Biochemist: The target is a histidine phosphatase family protein from Thermaceae.

Target sequence: MELWLVRHGETDWNRAGRMQGWSDVPLNGAGREQAKALAGWLGTQVFDSVYSSDLSRAVETARLAYAEPQQTLHLREVHFGEWEGESWHLREDIRSALVQFDGFAAPGGETAQQIRERLERFLAQLSPGRHLCFSHGGVIRALLRQVGAEQPISNCSVVALEWTKRQLLFIRNLEADPYE

Starting binder sequence: MIRLSELTPEERAEMERLVSQMDPGKVLAVLPGRNEDGSVGFVVTKAPNREEADALVARRERELAQ

The predicted pose of the binder on its target:
Amino acid sequence: MELWLVRHGETDWNRAGRMQGWSDVPLNGAGREQAKALAGWLGTQVFDSVYSSDLSRAVETARLAYAEPQQTLHLREVHFGEWEGESWHLREDIRSALVQFDGFAAPGGETAQQIRERLERFLAQLSPGRHLCFSHGGVIRALLRQVGAEQPISNCSVVALEWTKRQLLFIRNLEADPYE
Amino acid sequence: MIRLSELTPEERAEMERLVSQMDPGKVLAVLPGRNEDGSVGFVVTKAPNREEADALVARRERELAQ
Repeated sequence: MELWLVRHGETDWNRAGRMQGWSDVPLNGAGREQAKALAGWLGTQVFDSVYSSDLSRAVETARLAYAEPQQTLHLREVHFGEWEGESWHLREDIRSALVQFDGFAAPGGETAQQIRERLERFLAQLSPGRHLCFSHGGVIRALLRQVGAEQPISNCSVVALEWTKRQLLFIRNLEADPYE
Repeated sequence: MIRLSELTPEERAEMERLVSQMDPGKVLAVLPGRNEDGSVGFVVTKAPNREEADALVARRERELAQ
């Protein structure tokens, strides 16, 4: 079973360094252009299904990059609770958590276990085949960790996994090193 | 991650097929890696030009020696 995971395009909160989580922030102009730029390549691929987080930034990315998705709350970003709206440029504790990627335990948010459980429910419903999934950085990094390939990913990057075998197939990254 | 020189001819052909489809007309740096079962995966990054793409690969390959 192949999972092709797309991180949604840029939002103004991405540009500002503000934590989004379940806050429903829309794509900005650059984000829409990123999504449109995927359409040529994704249009040459065959997928058995198309899913998206139900958050508007993921849904709009799917529409611009490929097609109308089946929406699911199981592909939502990590719920960051009280950190939502906060600047990780100004909050060292938040910045450290994002860089180290060693927990999802913002006050009032989801734990790493809760995120794993909802992703397992989503994955368990999938038939054999190739599934295109529009989601978020935290979710995609969590799935990459399970195949031993965890790393930061930029907006509109595409990660392809052979999930049954826990193999990384590829990461298509549009940006230079995310630590720069 | 592994060096590009460690790819078999079949693995290199797959890399080239993949890269040709992703972003036609763009300069791409490719960083191969092995999964636990020995299969190969690829991290592909856009670069401004061939010199910078090659420098990125060379930098990553030097990091393997550490």

Structural biologist: All the structures and outcomes here are computed predictions, and none has been tested by experiment.

Biochemist: What happens when the binder's Phe42 changes to Tyr?

Structural biologist: Computed binding goes down sharply. Phe42 sits in the binder's second strand, where its backbone hydrogen bonds to the backbone of target Leu169 and Ile171. With Tyr, the binder has no reliable predicted placement. The added hydroxyl may be poorly accommodated around the ring, but that is only a guess.

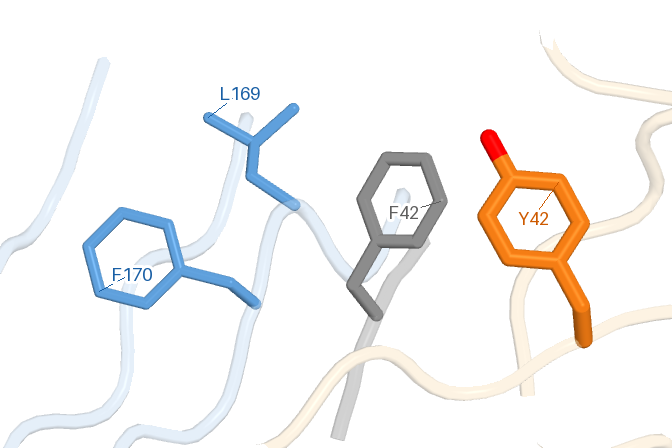
Phe42 to Tyr, overlaid on the earlier pose near target Leu169 and Phe170, with the old side chain gray, the new one orange and target residues blue. These views use one predicted model apiece and draw its polar contacts as dashes; only those that persist from model to model count as bonds in the text.

Biochemist: And Leu28 to Tyr, in the binder's first strand?

Structural biologist: That is predicted to be helpful. Leu28 has no consistent contact with the target, whereas the longer Tyr just reaches target Arg172. Elsewhere, binder Thr45 gains a contact with target Asn173. Aromatic rings are often good neighbors for arginine, though so light a touch may not explain the whole gain. This variant becomes the reference.

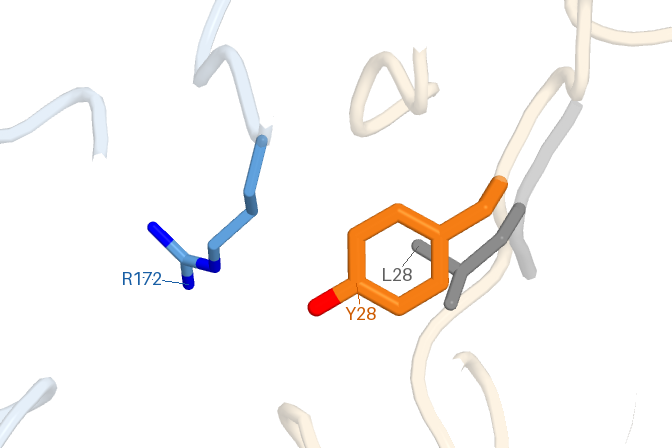
Leu28 to Tyr, with target Arg172.

Biochemist: What about Gln21 to Phe, in the first helix?

Structural biologist: It is predicted to be very damaging. Gln21 only grazes target Trp41 and Gln45, while Phe21 makes a backbone hydrogen bond to Trp41. That bond owes nothing directly to the ring, and the contacts leave the loss unexplained. We keep Gln.

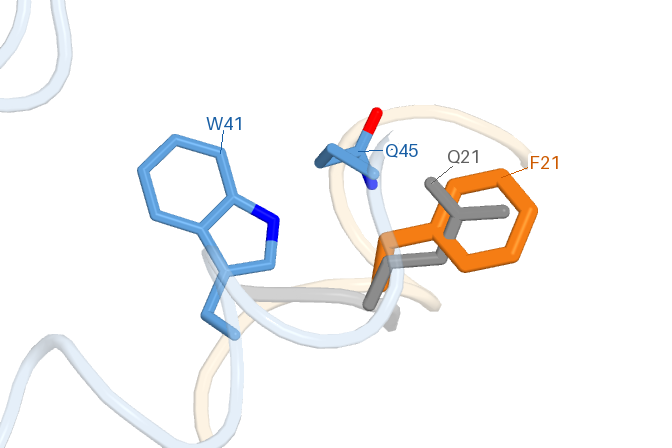
Gln21 to Phe, with target Trp41 and Gln45.

Biochemist: How does Ser39 to Tyr fare?

Structural biologist: It is predicted to destabilize the complex greatly. Ser39, in the second strand, hydrogen bonds to target Gln167. Tyr lies against target Lys165 and Gln167 but loses that bond. Binder Asp37 also loses its hydrogen bond to Gln167, and binder Asn35 loses both its contact with Gln167 and its bond to the backbone of target Leu168. The bulky ring seems to disrupt a polar cluster built from short side chains.

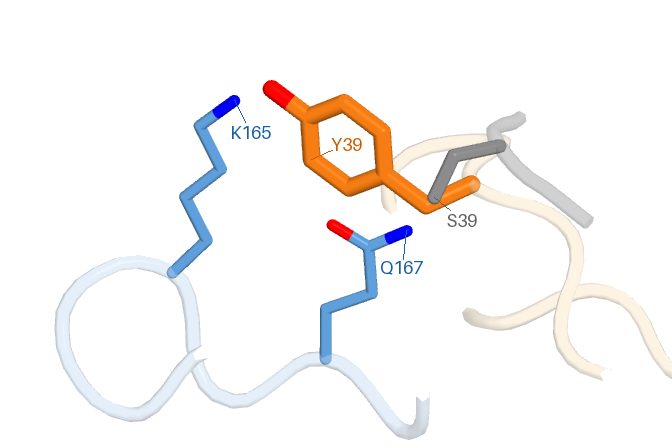
Ser39 to Tyr, with target Lys165 and Gln167.

Biochemist: Suppose Asp23 changes to Gln.

Structural biologist: The change is computed to be highly unfavorable. Asp23, in the loop after the binder's first helix, forms a salt bridge with target Arg172. With Gln, the complex can no longer be modelled with confidence. A neutral amide cannot replace that charge pairing, which suggests the salt bridge helps anchor the binder.

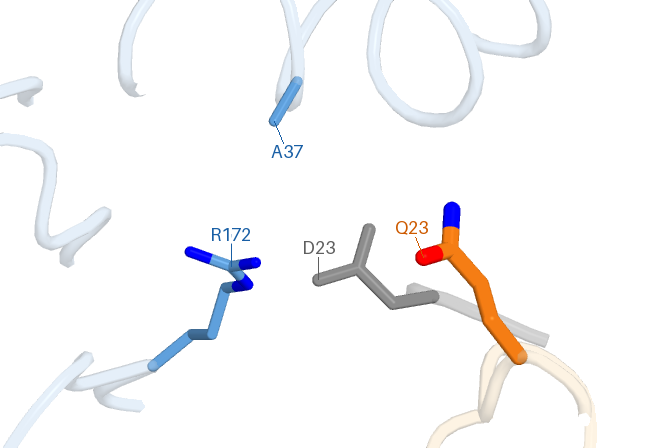
Asp23 to Gln, overlaid on the earlier pose, with target Ala37 and Arg172.

Biochemist: What does Val40 to Asn do?

Structural biologist: Computed binding falls steeply. Val40, in the second strand, only brushes target Leu168 and Leu169, yet the Asn variant finds no dependable position on the target. Valine favors strands far more than asparagine does, so the cost may lie in the binder's own structure.

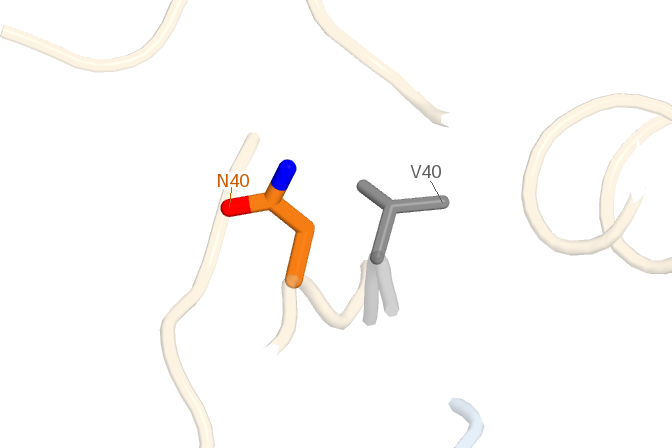
Val40 to Asn, with no target residue near enough to be drawn.

Biochemist: Now take Gln21 to Glu, Met22 to Asp and Val43 to Ile together.

Structural biologist: The combination is predicted to be severely harmful. In the reference, Gln21 lies lightly against target Trp41 and Gln45, Met22 nestles against target Trp41, Phe170 and Arg172, and Val43 rests on target Ile171. The variant has no trustworthy binding pose. Putting a charged Asp against those aromatic rings is a plausible cause, but the effects of the three changes cannot be separated.

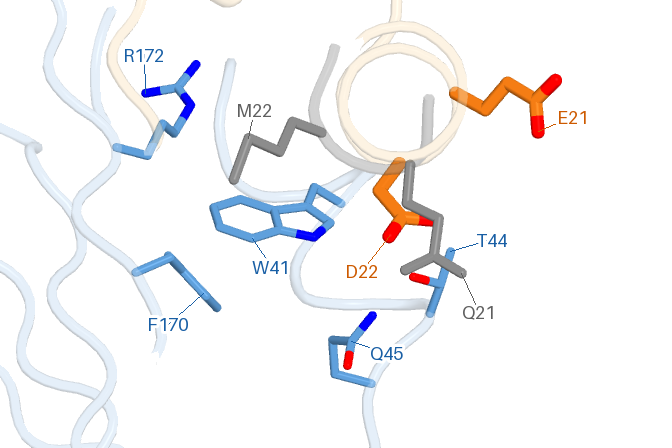
Met22 to Asp and Gln21 to Glu, overlaid on the earlier pose, with target Trp41, Thr44, Gln45, Phe170 and Arg172.

Biochemist: And Val44 to Leu?

Structural biologist: Computed binding goes down. Either residue, in the second strand, makes backbone hydrogen bonds with target Ile171 and Asn173, and in the variant binder Tyr28 even gains a hydrogen bond to target Arg172. The contacts therefore do not account for the decline. Perhaps the smaller, beta-branched Val supports the strand better.

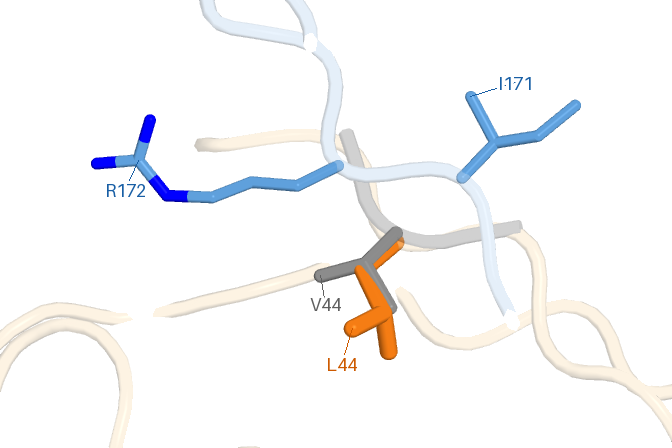
Val44 to Leu, with target Ile171 and Arg172.

Biochemist: What is the result of changing the binder's Gly41 to Tyr?

Structural biologist: It is predicted to stabilize the complex. Gly41, also in the second strand, has no side chain and makes only glancing contact with target Leu168 and Leu169. Tyr lays its ring against both. It probably covers a hydrophobic surface that was left open, and replacing glycine may also stiffen the strand. Tyr41 joins Tyr28 in the reference.

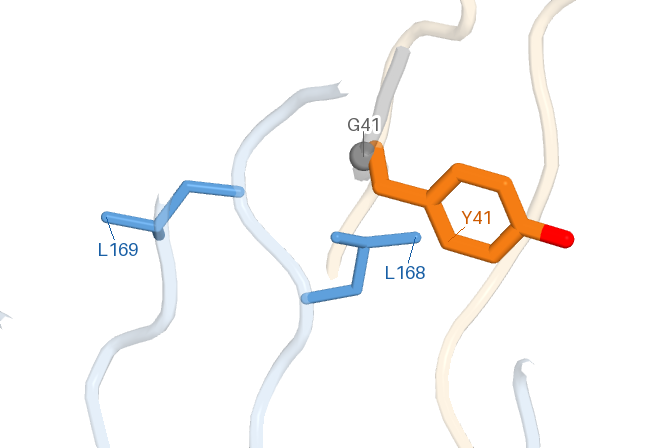
Gly41 to Tyr, with target Leu168 and Leu169.

Biochemist: How about Asn35 to Val, Phe42 to Met and Lys46 to Val in one variant?

Structural biologist: Computed binding drops a long way, and the binder shifts on the target. Val35, in the first strand, gives up Asn's contacts with target Gln167 and Leu168 and merely skims target Val147, Gly148 and Ala149. Met42 keeps the backbone bond to target Ile171 but not the one to Leu169, while Val46 keeps Lys's backbone bond to target Asn173. Binder Asp23 loses its salt bridge, and binder Asp37 lets go of Gln167. One end of the strand pairing seems to loosen, though no single change can be blamed.

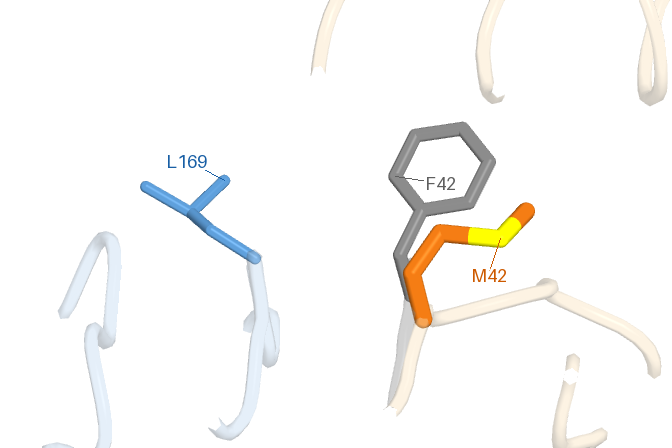
Phe42 to Met, with target Leu169.

Biochemist: What happens with Asp23 to Pro?

Structural biologist: That is predicted to be harmful. Pro sits against target Leu174, but the salt bridge to Arg172 is gone. Binder Gln21 gains contact with target Trp41 and a backbone hydrogen bond to Arg172, while binder Met22 leaves Trp41 and Phe170, and binder Phe42 loses its backbone bond to target Leu169. Both replacements for Asp23 remove the negative charge and both lower computed binding, which points to the value of that charge.

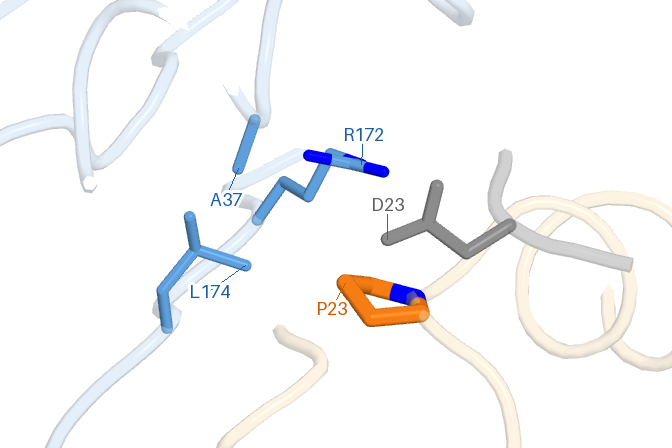
Asp23 to Pro, with target Ala37, Arg172 and Leu174.

Biochemist: And the binder's Thr45 to Ile?

Structural biologist: It is predicted to be tolerated, with essentially no change. Thr45, late in the second strand, lies against target Asn173 and Glu175, and Ile touches target Ala176 instead. Both side chains are beta-branched, and the exchange of contacts appears to be even. The reference keeps Thr.

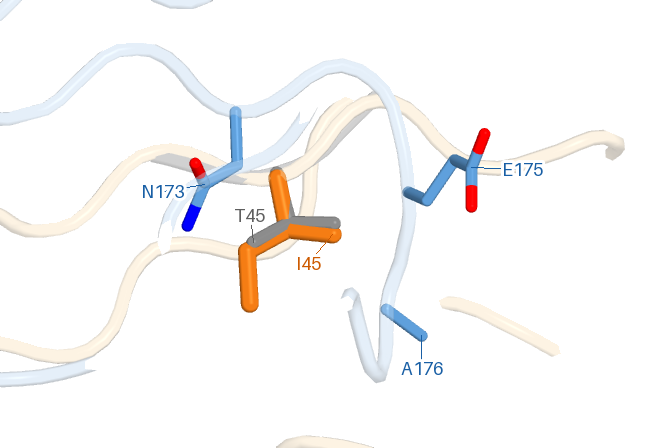
Thr45 to Ile, with target Asn173, Glu175 and Ala176.

Biochemist: What comes of combining Leu18 to Met, Asn35 to Glu and Val43 to Ile?

Structural biologist: Together they are computed to be strongly unfavorable. Each new residue keeps the old contacts: Met18, in the first helix, with target Phe170, Glu35 with target Gln167 and Leu168, and Ile43 with target Ile171. Binder Asp37 no longer presses against Gln167, and binder Thr45 leaves target Asn173. Those losses seem small for such a drop, and the responsible change is unknown.

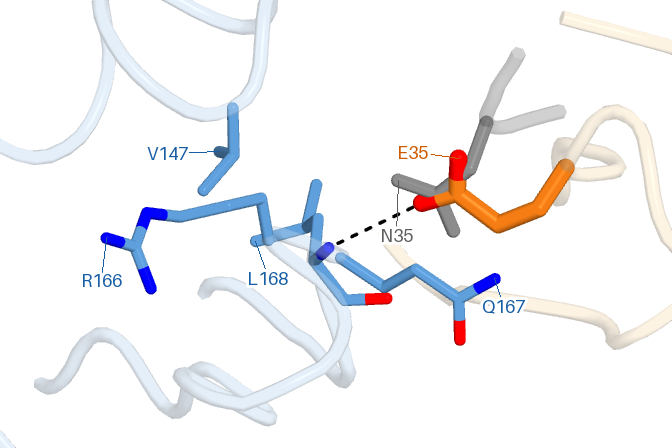
Asn35 to Glu, with target Val147, Arg166, Gln167 and Leu168.

Biochemist: What about Glu14 to Ala, Thr45 to Ile and Lys46 to Leu?

Structural biologist: This set is predicted to be advantageous. Position 14, in the first helix, has no lasting target contact as either Glu or Ala. Ile45 rests against target Glu175 and Ala176, where Thr met Asn173 and Glu175. Leu46 keeps the backbone bond to Asn173 and adds a hydrophobic contact with target Leu174. That is an appealing explanation, since Ile45 alone makes little difference, but Leu46 is not isolated from the other changes. All three enter the reference.

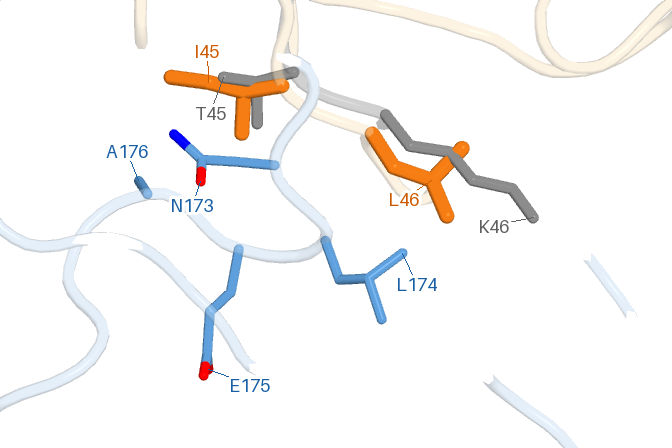
Thr45 to Ile and Lys46 to Leu, with target Asn173, Leu174, Glu175 and Ala176.

Biochemist: How does Val43 to Phe turn out?

Structural biologist: Computed binding goes down by a wide margin. Phe keeps Val's contact with target Ile171 and extends to Asn173. Binder Tyr28 gains a hydrogen bond to target Arg172, but binder Asp23 loses its salt bridge to that residue. The ring may be too large for the site. Both variants carrying Ile43 also fare badly, although they include other changes.

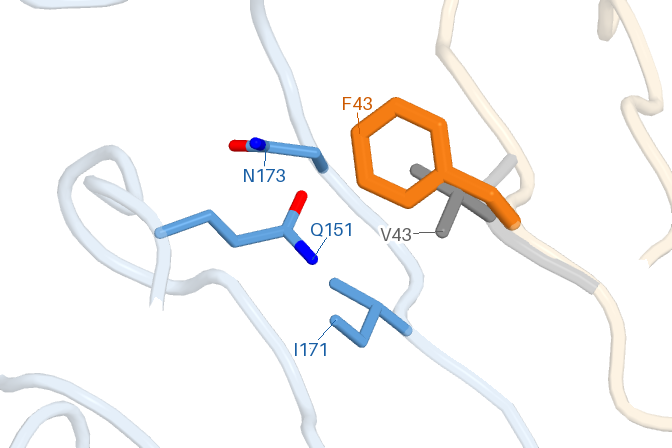
Val43 to Phe, with target Gln151, Ile171 and Asn173.

Biochemist: And Ile45 to Leu?

Structural biologist: It is predicted to destabilize the complex. Ile contacts target Glu175 and Ala176, whereas Leu contacts only Asn173. The two are equally large and similarly hydrophobic, so shape probably matters. Thr and Ile, which perform alike here, both branch at the beta carbon, and Leu does not.

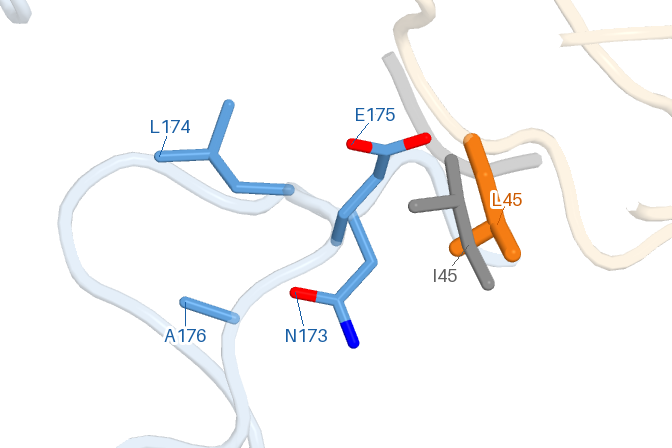
Ile45 to Leu, with target Asn173, Leu174, Glu175 and Ala176.

Biochemist: Which design comes out best overall?

Structural biologist: It is the one carrying Glu14 to Ala, Leu28 to Tyr, Gly41 to Tyr, Thr45 to Ile and Lys46 to Leu. Its computed binding is far above that of the start, and its interface is predicted with confidence.

Final binder sequence: MIRLSELTPEERAAMERLVSQMDPGKVYAVLPGRNEDGSVYFVVILAPNREEADALVARRERELAQ

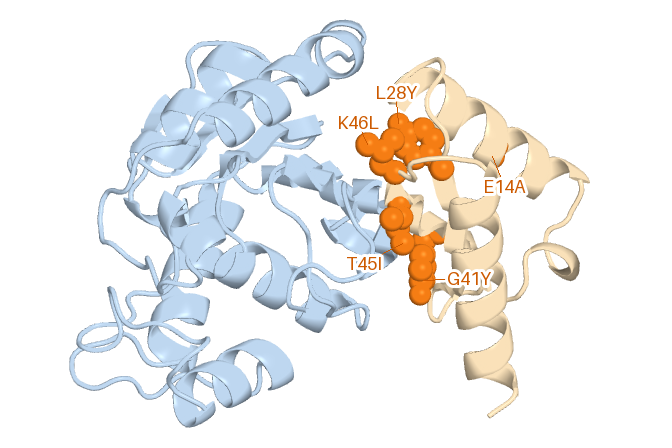
The whole final complex, with the target pale blue, the binder pale orange and the side chains that differ from the start as orange spheres.

Biochemist: So what does this target want from a binder?

Structural biologist: The predictions favor a strand that pairs with the target's own, through backbone bonds from binder Phe42, Val44 and Leu46 to target Leu169, Ile171 and Asn173. Along it, they favor an aromatic residue at 41 over target Leu168 and Leu169, compact Val at 40, 43 and 44, and a beta-branched residue at 45. Hydrophobic Leu46 against target Leu174 may also help.

Around that strand, the best model has binder Leu18 on target Phe170, and binder Met22 on target Trp41, Phe170 and Arg172. Binder Asp23 supplies a negative charge for Arg172, with Tyr favored over Leu at 28. The short polar side chains of binder Asn35, Asp37 and Ser39 surround target Gln167. From the second helix, binder Leu56 meets target Ala176 and binder Arg59 forms a salt bridge with target Asp177, though neither position is varied here.

The predictions argue against removing the charge at binder position 23, putting bulky rings at 21, 39 or 43, adding a hydroxyl to Phe42, or trading the beta-branched residues at 40, 44 and 45 for ones less suited to a strand.